Interviewer: A phenylalanine on a strand is the most distinctive residue at this site on our target, a bacterial plasmid stabilization protein.

The target sequence is: MKRVKFHPDAAAEMIAAAAAYYEAQQEGLGHRFLASVQDTINRVLLNPRIYPVVDIDVRRCLTKTFPFGILFRDKPRQVIVMAVMHLRRDPDYWKTR

The starting antibody Fv is: VH: QVQLQESGPGLVKPSETLSLTCTVSGFSISDALWHWVRQAPGKGLEWLGVIDGDGDADYNTPFTSRLTISVDTSKNQFSLKLSSVTAADTAVYYCAREDFAALDHWGQGTLVTVSS VL: EIVLTQSPDFQSVTPKEKVTITCRASQSVAMLLHWYQQKPDQSPKLLIKHAFQLQSGIPSRFSGSGSGTDFTLTINSLEAEDAATYYCQQSLDDEWTFGQGTKLEIK

In silico complex, binder last:
Amino acid sequence: MKRVKFHPDAAAEMIAAAAAYYEAQQEGLGHRFLASVQDTINRVLLNPRIYPVVDIDVRRCLTKTFPFGILFRDKPRQVIVMAVMHLRRDPDYWKTR
Amino acid sequence: QVQLQESGPGLVKPSETLSLTCTVSGFSISDALWHWVRQAPGKGLEWLGVIDGDGDADYNTPFTSRLTISVDTSKNQFSLKLSSVTAADTAVYYCAREDFAALDHWGQGTLVTVSS
Amino acid sequence: EIVLTQSPDFQSVTPKEKVTITCRASQSVAMLLHWYQQKPDQSPKLLIKHAFQLQSGIPSRFSGSGSGTDFTLTINSLEAEDAATYYCQQSLDDEWTFGQGTKLEIK
Repeated sequence: MKRVKFHPDAAAEMIAAAAAYYEAQQEGLGHRFLASVQDTINRVLLNPRIYPVVDIDVRRCLTKTFPFGILFRDKPRQVIVMAVMHLRRDPDYWKTR
Repeated sequence: QVQLQESGPGLVKPSETLSLTCTVSGFSISDALWHWVRQAPGKGLEWLGVIDGDGDADYNTPFTSRLTISVDTSKNQFSLKLSSVTAADTAVYYCAREDFAALDHWGQGTLVTVSS
Repeated sequence: EIVLTQSPDFQSVTPKEKVTITCRASQSVAMLLHWYQQKPDQSPKLLIKHAFQLQSGIPSRFSGSGSGTDFTLTINSLEAEDAATYYCQQSLDDEWTFGQGTKLEIK
């Protein structure tokens, strides 16, 4: 199992969605969102190369129950999460990272 | 129930190698990341390094020349070797499991004293 | 290296009071900041993960807040059993670091 690293902006997106959006709507919903992100990352780690490439060296895996995509790079010793992207955002906003 | 237990000699002579093993029960060592953390008497916690089930390890920079972490999946164990020890390496050594970037299970710790 | 500075180093506290402990990072760790409790002669125990997420089995009087560089652990109604040393820990970069610890004692 590779180590998972987060781009700082991807980590910030994850906490903003969990704390500022989901947990504010309903107690416990932010925790469920974080659990869904963890499940998605675990699926990536099991077989990163089955997920479609969406840009040079970047692949996307969708969360199952929330409208988010995990954008990641698969490296020999680690997976780098580039974005925790809400699917209604501009698909290119993260590319300056 | 996931349990971690450190084992190894409690006394090591200066310049020799400190060697510890963490035995994991209730969970497959291949399915997580495993850490070593130490605490000198009366001091704070110091992260030493991490290993995965494939044997790929990363070390805290001050220890890269002296520290080796290894895994034995057949015994569900991972181990630490710290060479060329001095009195500064006297500490309680803990093994711990990572779950989503946090250390959610810790062993009880084992004190290793470096003394002539 | 990301340095975590806790405040205070030590606090003598009265049961039932609200207690706050702070952790300041030398650079942003986003929300990858965790809190541990260590009672004398025991191993650390995870209390809060990812700045605010209460670990299963931890009493609800514990809570966490903050993001970026400034984080707070709060004990809303201190109990005698909460006398311990508390550590923050960051996991953003490759070299994990802990704060120096905050020791709470009962008055």

How should I read the comparisons?

Designer: Every structure and every change in binding here is computed rather than measured. H: and L: mark the binder's heavy and light chains, and target residues have no prefix. Numbering is sequential along each chain.

Interviewer: The starting design has no reliable pose, so its contacts are unknown. Is predicted binding worse or better with L:Asp94Ile, in CDR-L3?

Designer: Worse. The mutant cannot be placed reliably either, so contacts offer no explanation. Isoleucine replaces a negative charge with a branched hydrocarbon, and the charge may matter.

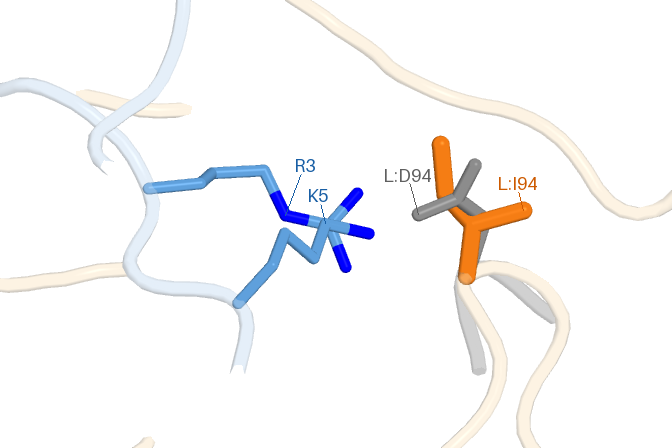
L:Asp94Ile, with the old side chain in gray, the new one in orange, and target residues Arg3 and Lys5 in blue. Each close-up shows one of several predicted models, with close polar atoms joined by dashes; the text counts only contacts that most of the models share.

Interviewer: What does L:Asp94Gln, at the same spot, do to the modelled affinity?

Designer: It lowers it, and the pose stays uncertain. Glutamine is polar but neutral, so the two mutants together suggest that polarity cannot stand in for the carboxylate. L:Asp94 stays.

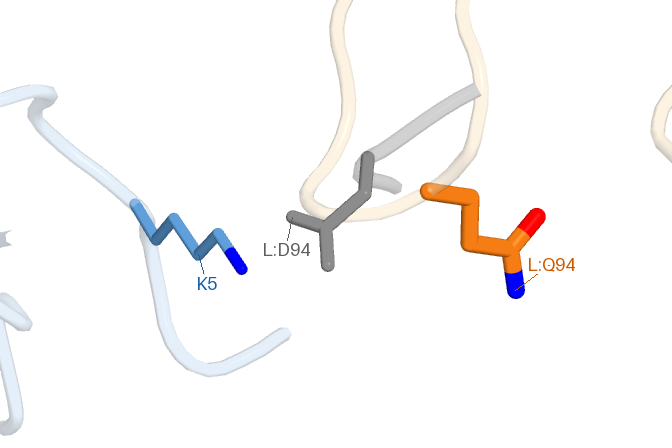
L:Asp94Gln, shown with the target's Lys5.

Interviewer: What's the likely effect of L:Ala30Lys, in CDR-L1, where the alanine's partners are also unknown?

Designer: Likely a loss in binding. No dependable pose emerges, so I can only suggest that a long, charged side chain suits this position less than a methyl group does.

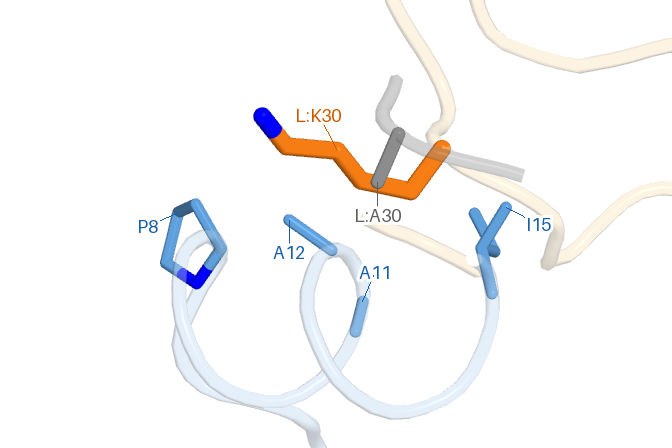
L:Ala30Lys, with the target's Pro8, Ala11, Ala12 and Ile15.

Interviewer: H:Phe100Glu replaces an aromatic ring in CDR-H3 with an acid. Describe the predicted binding consequence.

Designer: Decline. Contacts are unresolved before and after, but giving up a hydrophobic ring for a charge that is costly to bury could account for it.

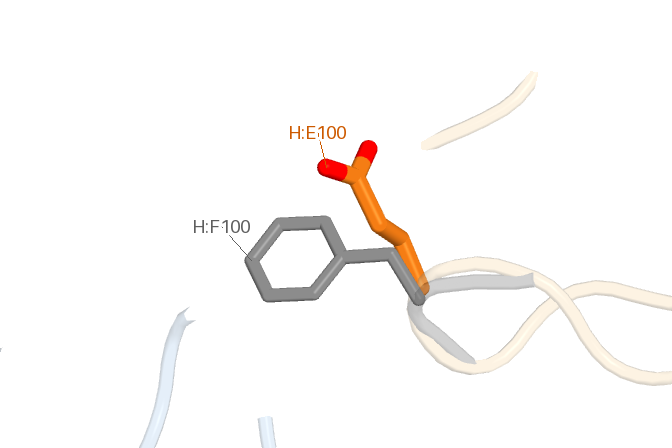
H:Phe100Glu, with the old binder laid onto the new pose and no target residue near enough to draw.

Interviewer: H:Phe100Tyr keeps that ring and adds a hydroxyl. Is binding expected to be worse or better?

Designer: Worse, again without a trustworthy pose. Both replacements are more polar than phenylalanine, which hints that this position prefers a purely hydrophobic side chain. The start remains the best design so far.

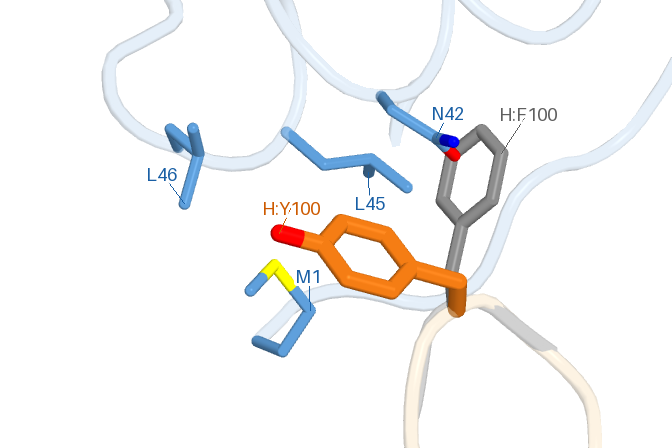
H:Phe100Tyr, with the old binder laid onto the new pose, beside the target's Met1, Asn42, Leu45 and Leu46.

Interviewer: H:Asp56 sits in CDR-H2, its contacts likewise unknown. What does H:Asp56Tyr do to the computed affinity?

Designer: It raises it greatly. The binder now takes a well-defined pose, with the tyrosine resting against Arg77 in a target loop. An aromatic face can lie along arginine's flat guanidinium group, which may help settle the complex in this background. This mutant becomes the best design so far.

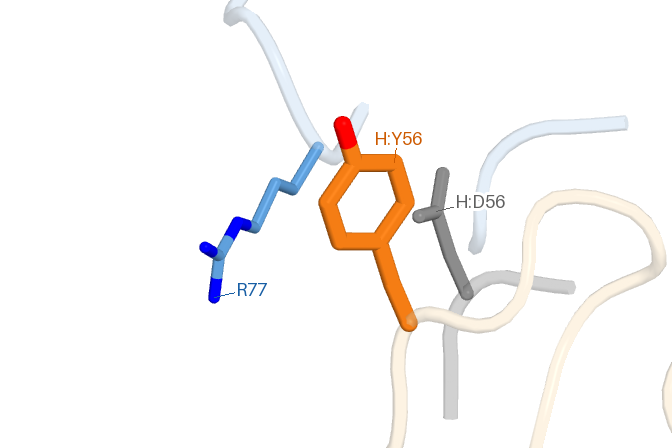
H:Asp56Tyr, shown with the target's Arg77.

Interviewer: In that design, L:Trp96 of CDR-L3 only grazes Arg3. What's the likely effect of L:Trp96Gln?

Designer: Likely a large loss in binding, and the pose becomes uncertain. So faint a contact doesn't explain that. This position usually lies where the heavy and light domains meet, so the tryptophan may brace the binding loops.

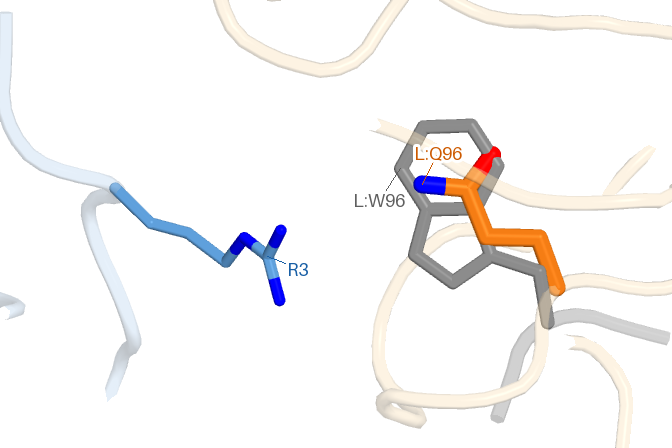
L:Trp96Gln, shown with the target's Arg3.

Interviewer: L:Ala30 now sits against Ala11 and Ile15 on a target helix. What is predicted for L:Ala30Lys in this background?

Designer: Decline, and a steep one, with no reliable pose left. The alanine's position suggests why lysine fares poorly both times: there is probably too little room against that nonpolar stretch of helix.

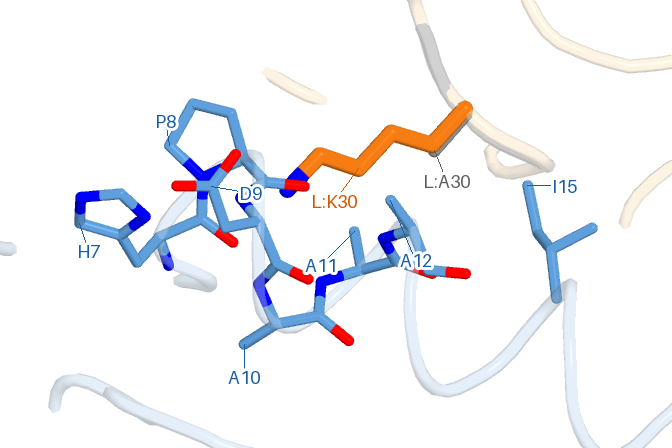
L:Ala30Lys laid onto the earlier design's pose, with target residues His7 through Ala12 and Ile15.

Interviewer: H:Ala101, in CDR-H3, makes no consistent contact with the target. Is modelled binding worse or better with H:Ala101Phe?

Designer: Better. The new ring reaches Val4 and Phe6 on the target's strand, although neighbouring H:Phe100 gives up its own contact with Phe6. The larger side chain probably covers hydrophobic surface that alanine cannot reach. This swap is carried forward alongside H:Tyr56.

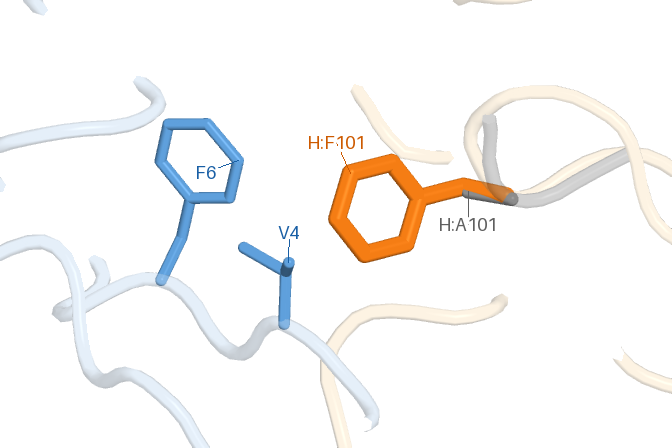
H:Ala101Phe, with the target's Val4 and Phe6.

Interviewer: L:Ala30 still touches Ala11. What does L:Ala30Arg do to the expected affinity?

Designer: It lowers it sharply, and the binder can no longer be placed with confidence. Arginine, like lysine, is long and positive. Crowding is a plausible cause, though these mutants don't separate size from charge.

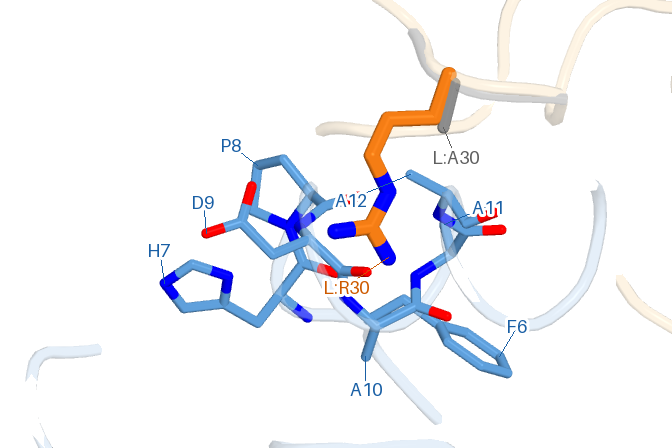
L:Ala30Arg laid onto the earlier design's pose, with target residues Phe6 through Ala12.

Interviewer: Next door in CDR-L1, L:Met31 leans on Ile15. What's the likely effect of L:Met31Phe?

Designer: Likely a large gain in binding. The phenylalanine meets the helical residue Leu34. Elsewhere, L:His50 gains a hydrogen bond to Gln38 and L:Leu92 comes against Phe6, while L:Gln53 leaves His31. A rigid ring may seat the light chain better than flexible methionine does. It joins the best design so far.

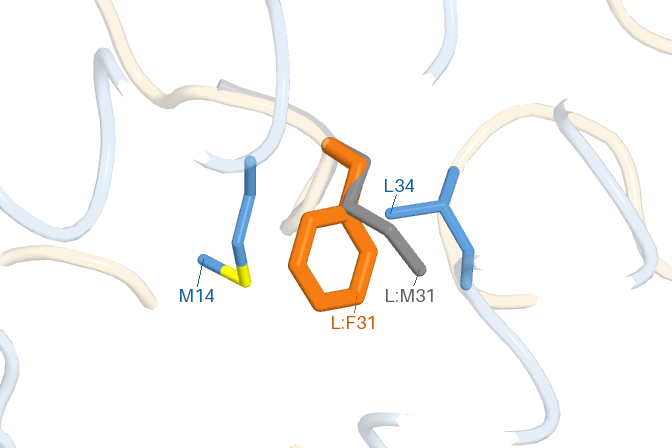
L:Met31Phe, with the old binder laid onto the new pose, beside the target's Met14 and Leu34.

Interviewer: H:Ser30, in CDR-H1, just brushes Met1. Give me a verdict on the predicted binding consequence of H:Ser30Leu.

Designer: None. Leucine makes the same marginal contact, presumably too far out on the rim for its extra hydrophobic surface to be buried. The serine stays.

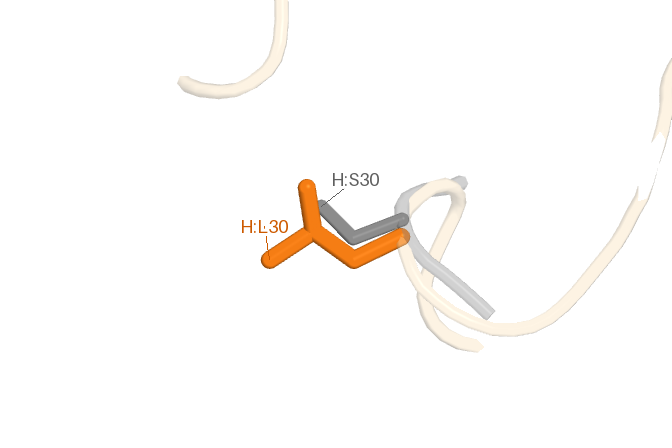
H:Ser30Leu, with no target residue close enough to be drawn.

Interviewer: H:Asp58, in CDR-H2, forms salt bridges with Arg3 and Arg77. Is computed binding worse or better with H:Asp58Trp?

Designer: Neither; it is about unchanged. Tryptophan lies against the same arginines, so its broad ring may make up for the lost charge pairing. With no clear gain, the aspartate is kept.

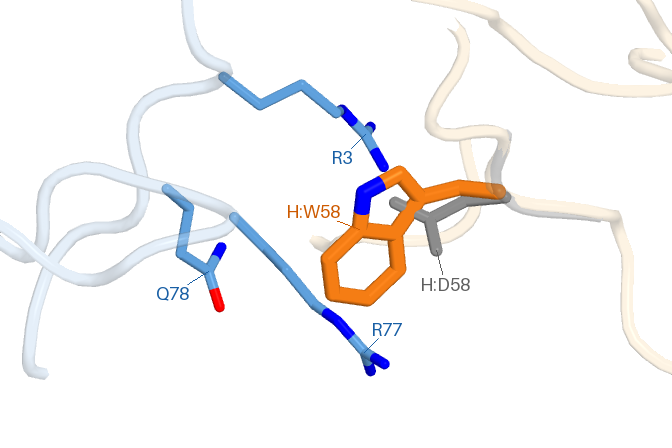
H:Asp58Trp, with the target's Arg3, Arg77 and Gln78.

Interviewer: L:Phe31 rests on Leu34. What does L:Phe31Tyr do to the predicted affinity?

Designer: Nothing meaningful; it holds steady. Tyrosine touches Ile15 and Ala18 as well as Leu34, but a longer list of neighbours need not mean tighter binding. The shared ring probably does the work, and phenylalanine remains.

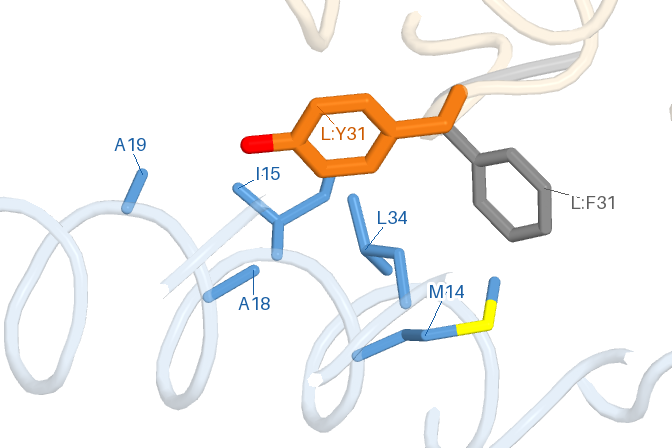
L:Phe31Tyr, with the target's Met14, Ile15, Ala18, Ala19 and Leu34.

Interviewer: L:Leu92, in CDR-L3, contacts Phe6. What's the likely effect of L:Leu92Tyr?

Designer: Likely no real change. Tyrosine meets Ala11 instead, while Arg77 loses its backbone hydrogen bond with H:Ala57 and its salt bridge with H:Asp58. The new packing may offset those losses. The swap is not kept.

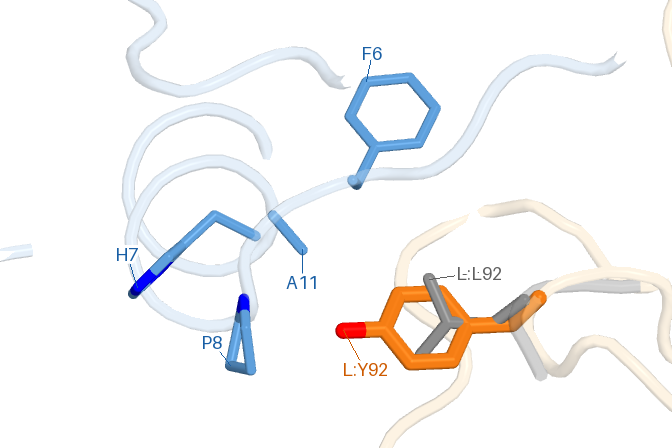
L:Leu92Tyr, with the target's Phe6, His7, Pro8 and Ala11.

Interviewer: L:Leu32, in CDR-L1, also lies against Phe6. What is the modelled consequence of L:Leu32Ala?

Designer: Decline, by a wide margin. Alanine keeps no lasting contact with the target. The same links from H:Ala57 and H:Asp58 to Arg77 disappear, as does the hydrogen bond from L:His50 to Gln38. I infer that the leucine helps position both chains, so it stays.

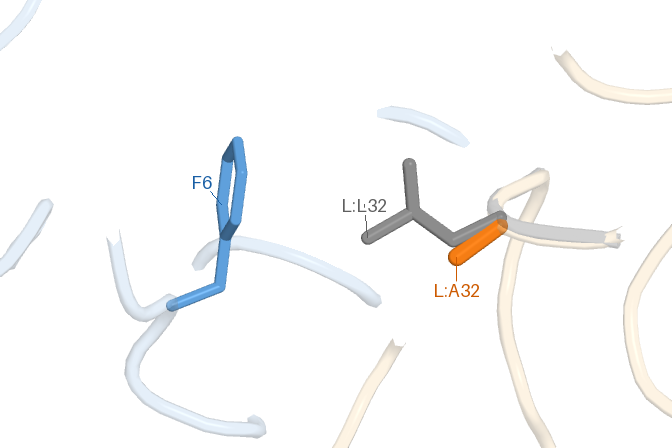
L:Leu32Ala, shown with the target's Phe6.

Interviewer: Take H:Tyr56Asp, H:Phe101Leu and L:Glu95Pro together. Beforehand, H:Tyr56 touches Arg77, H:Phe101 touches Val4 and Phe6, and L:Glu95 in CDR-L3 has no regular target partner. Is predicted binding worse or better?

Designer: Better, and all three are carried forward. H:Asp56 still lies against Arg77, H:Leu101 keeps Val4 but not Phe6, and L:Pro95 makes no steady contact. H:Leu33 now reaches Met1. L:Asp94 gains a salt bridge with Arg3, losing its backbone hydrogen bond to that residue and its packing against Lys5.

Proline may stiffen the loop and aim the neighbouring aspartate, but no swap can be credited alone. The return of aspartate at H:56 also shows that tyrosine is not essential in this background.

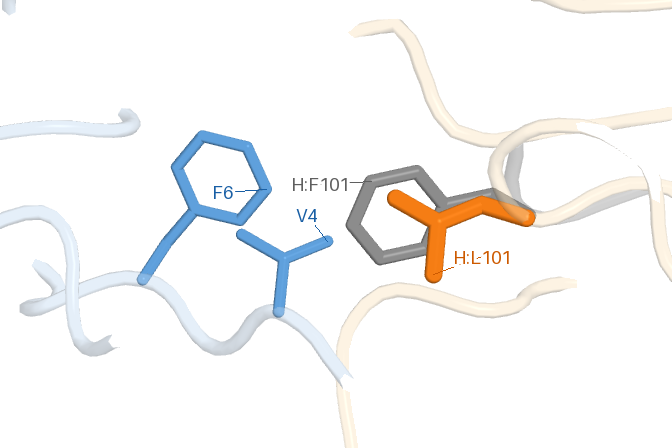
H:Phe101Leu, with the target's Val4 and Phe6.

Interviewer: Which design comes out best overall?

Designer: The one with that triple swap, which is predicted to bind far better than the start and has a confidently modelled interface. It differs from the start by H:Ala101Leu, L:Met31Phe and L:Glu95Pro.

Its sequence is: VH: QVQLQESGPGLVKPSETLSLTCTVSGFSISDALWHWVRQAPGKGLEWLGVIDGDGDADYNTPFTSRLTISVDTSKNQFSLKLSSVTAADTAVYYCAREDFLALDHWGQGTLVTVSS VL: EIVLTQSPDFQSVTPKEKVTITCRASQSVAFLLHWYQQKPDQSPKLLIKHAFQLQSGIPSRFSGSGSGTDFTLTINSLEAEDAATYYCQQSLDDPWTFGQGTKLEIK

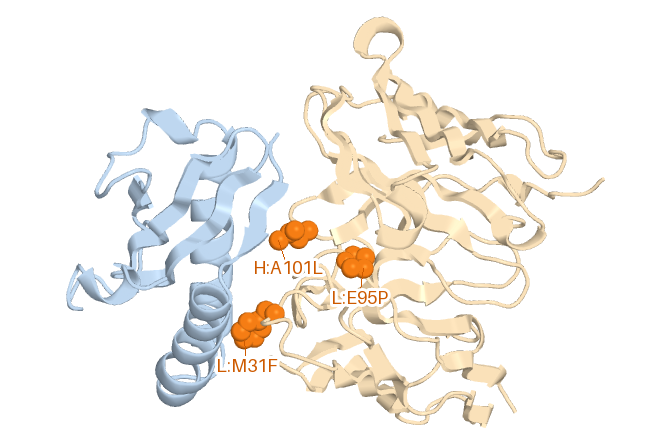
The whole final complex, with the target in pale blue, the binder in pale orange and side chains that differ from the start as orange spheres.

Interviewer: So what does this target want from a binder?

Designer: The predictions favor hydrophobic cover for its strand and helices. That means an aromatic ring at L:31 against Ile15, Ala18 and Leu34, leucine at L:32 on Phe6 with L:Leu92 alongside, and a sizeable nonpolar side chain at H:101 on Val4. They prefer phenylalanine at H:100, which ends up against Gln38, Ile41 and Asn42, and a small alanine at L:30, facing Ala11 and Ile15. In CDR-L2, L:Phe52 meets His31 and Leu34 while L:His50 and L:Gln53 hydrogen bond to Gln38, though no mutant tests these.

For the target's basic residues, they favor aspartate at L:94, which pairs with Arg3 and Lys5 in the final model. Aspartate or tryptophan serves at H:58, beside Arg3 and Arg77. At H:56, tyrosine helps the starting design, but aspartate suffices in the final combination.

They argue against long, positive side chains at L:30, more polar ones at H:100, neutralizing L:Asp94, shrinking L:Leu32, and trading L:Trp96 for glutamine, however little of the target that tryptophan touches.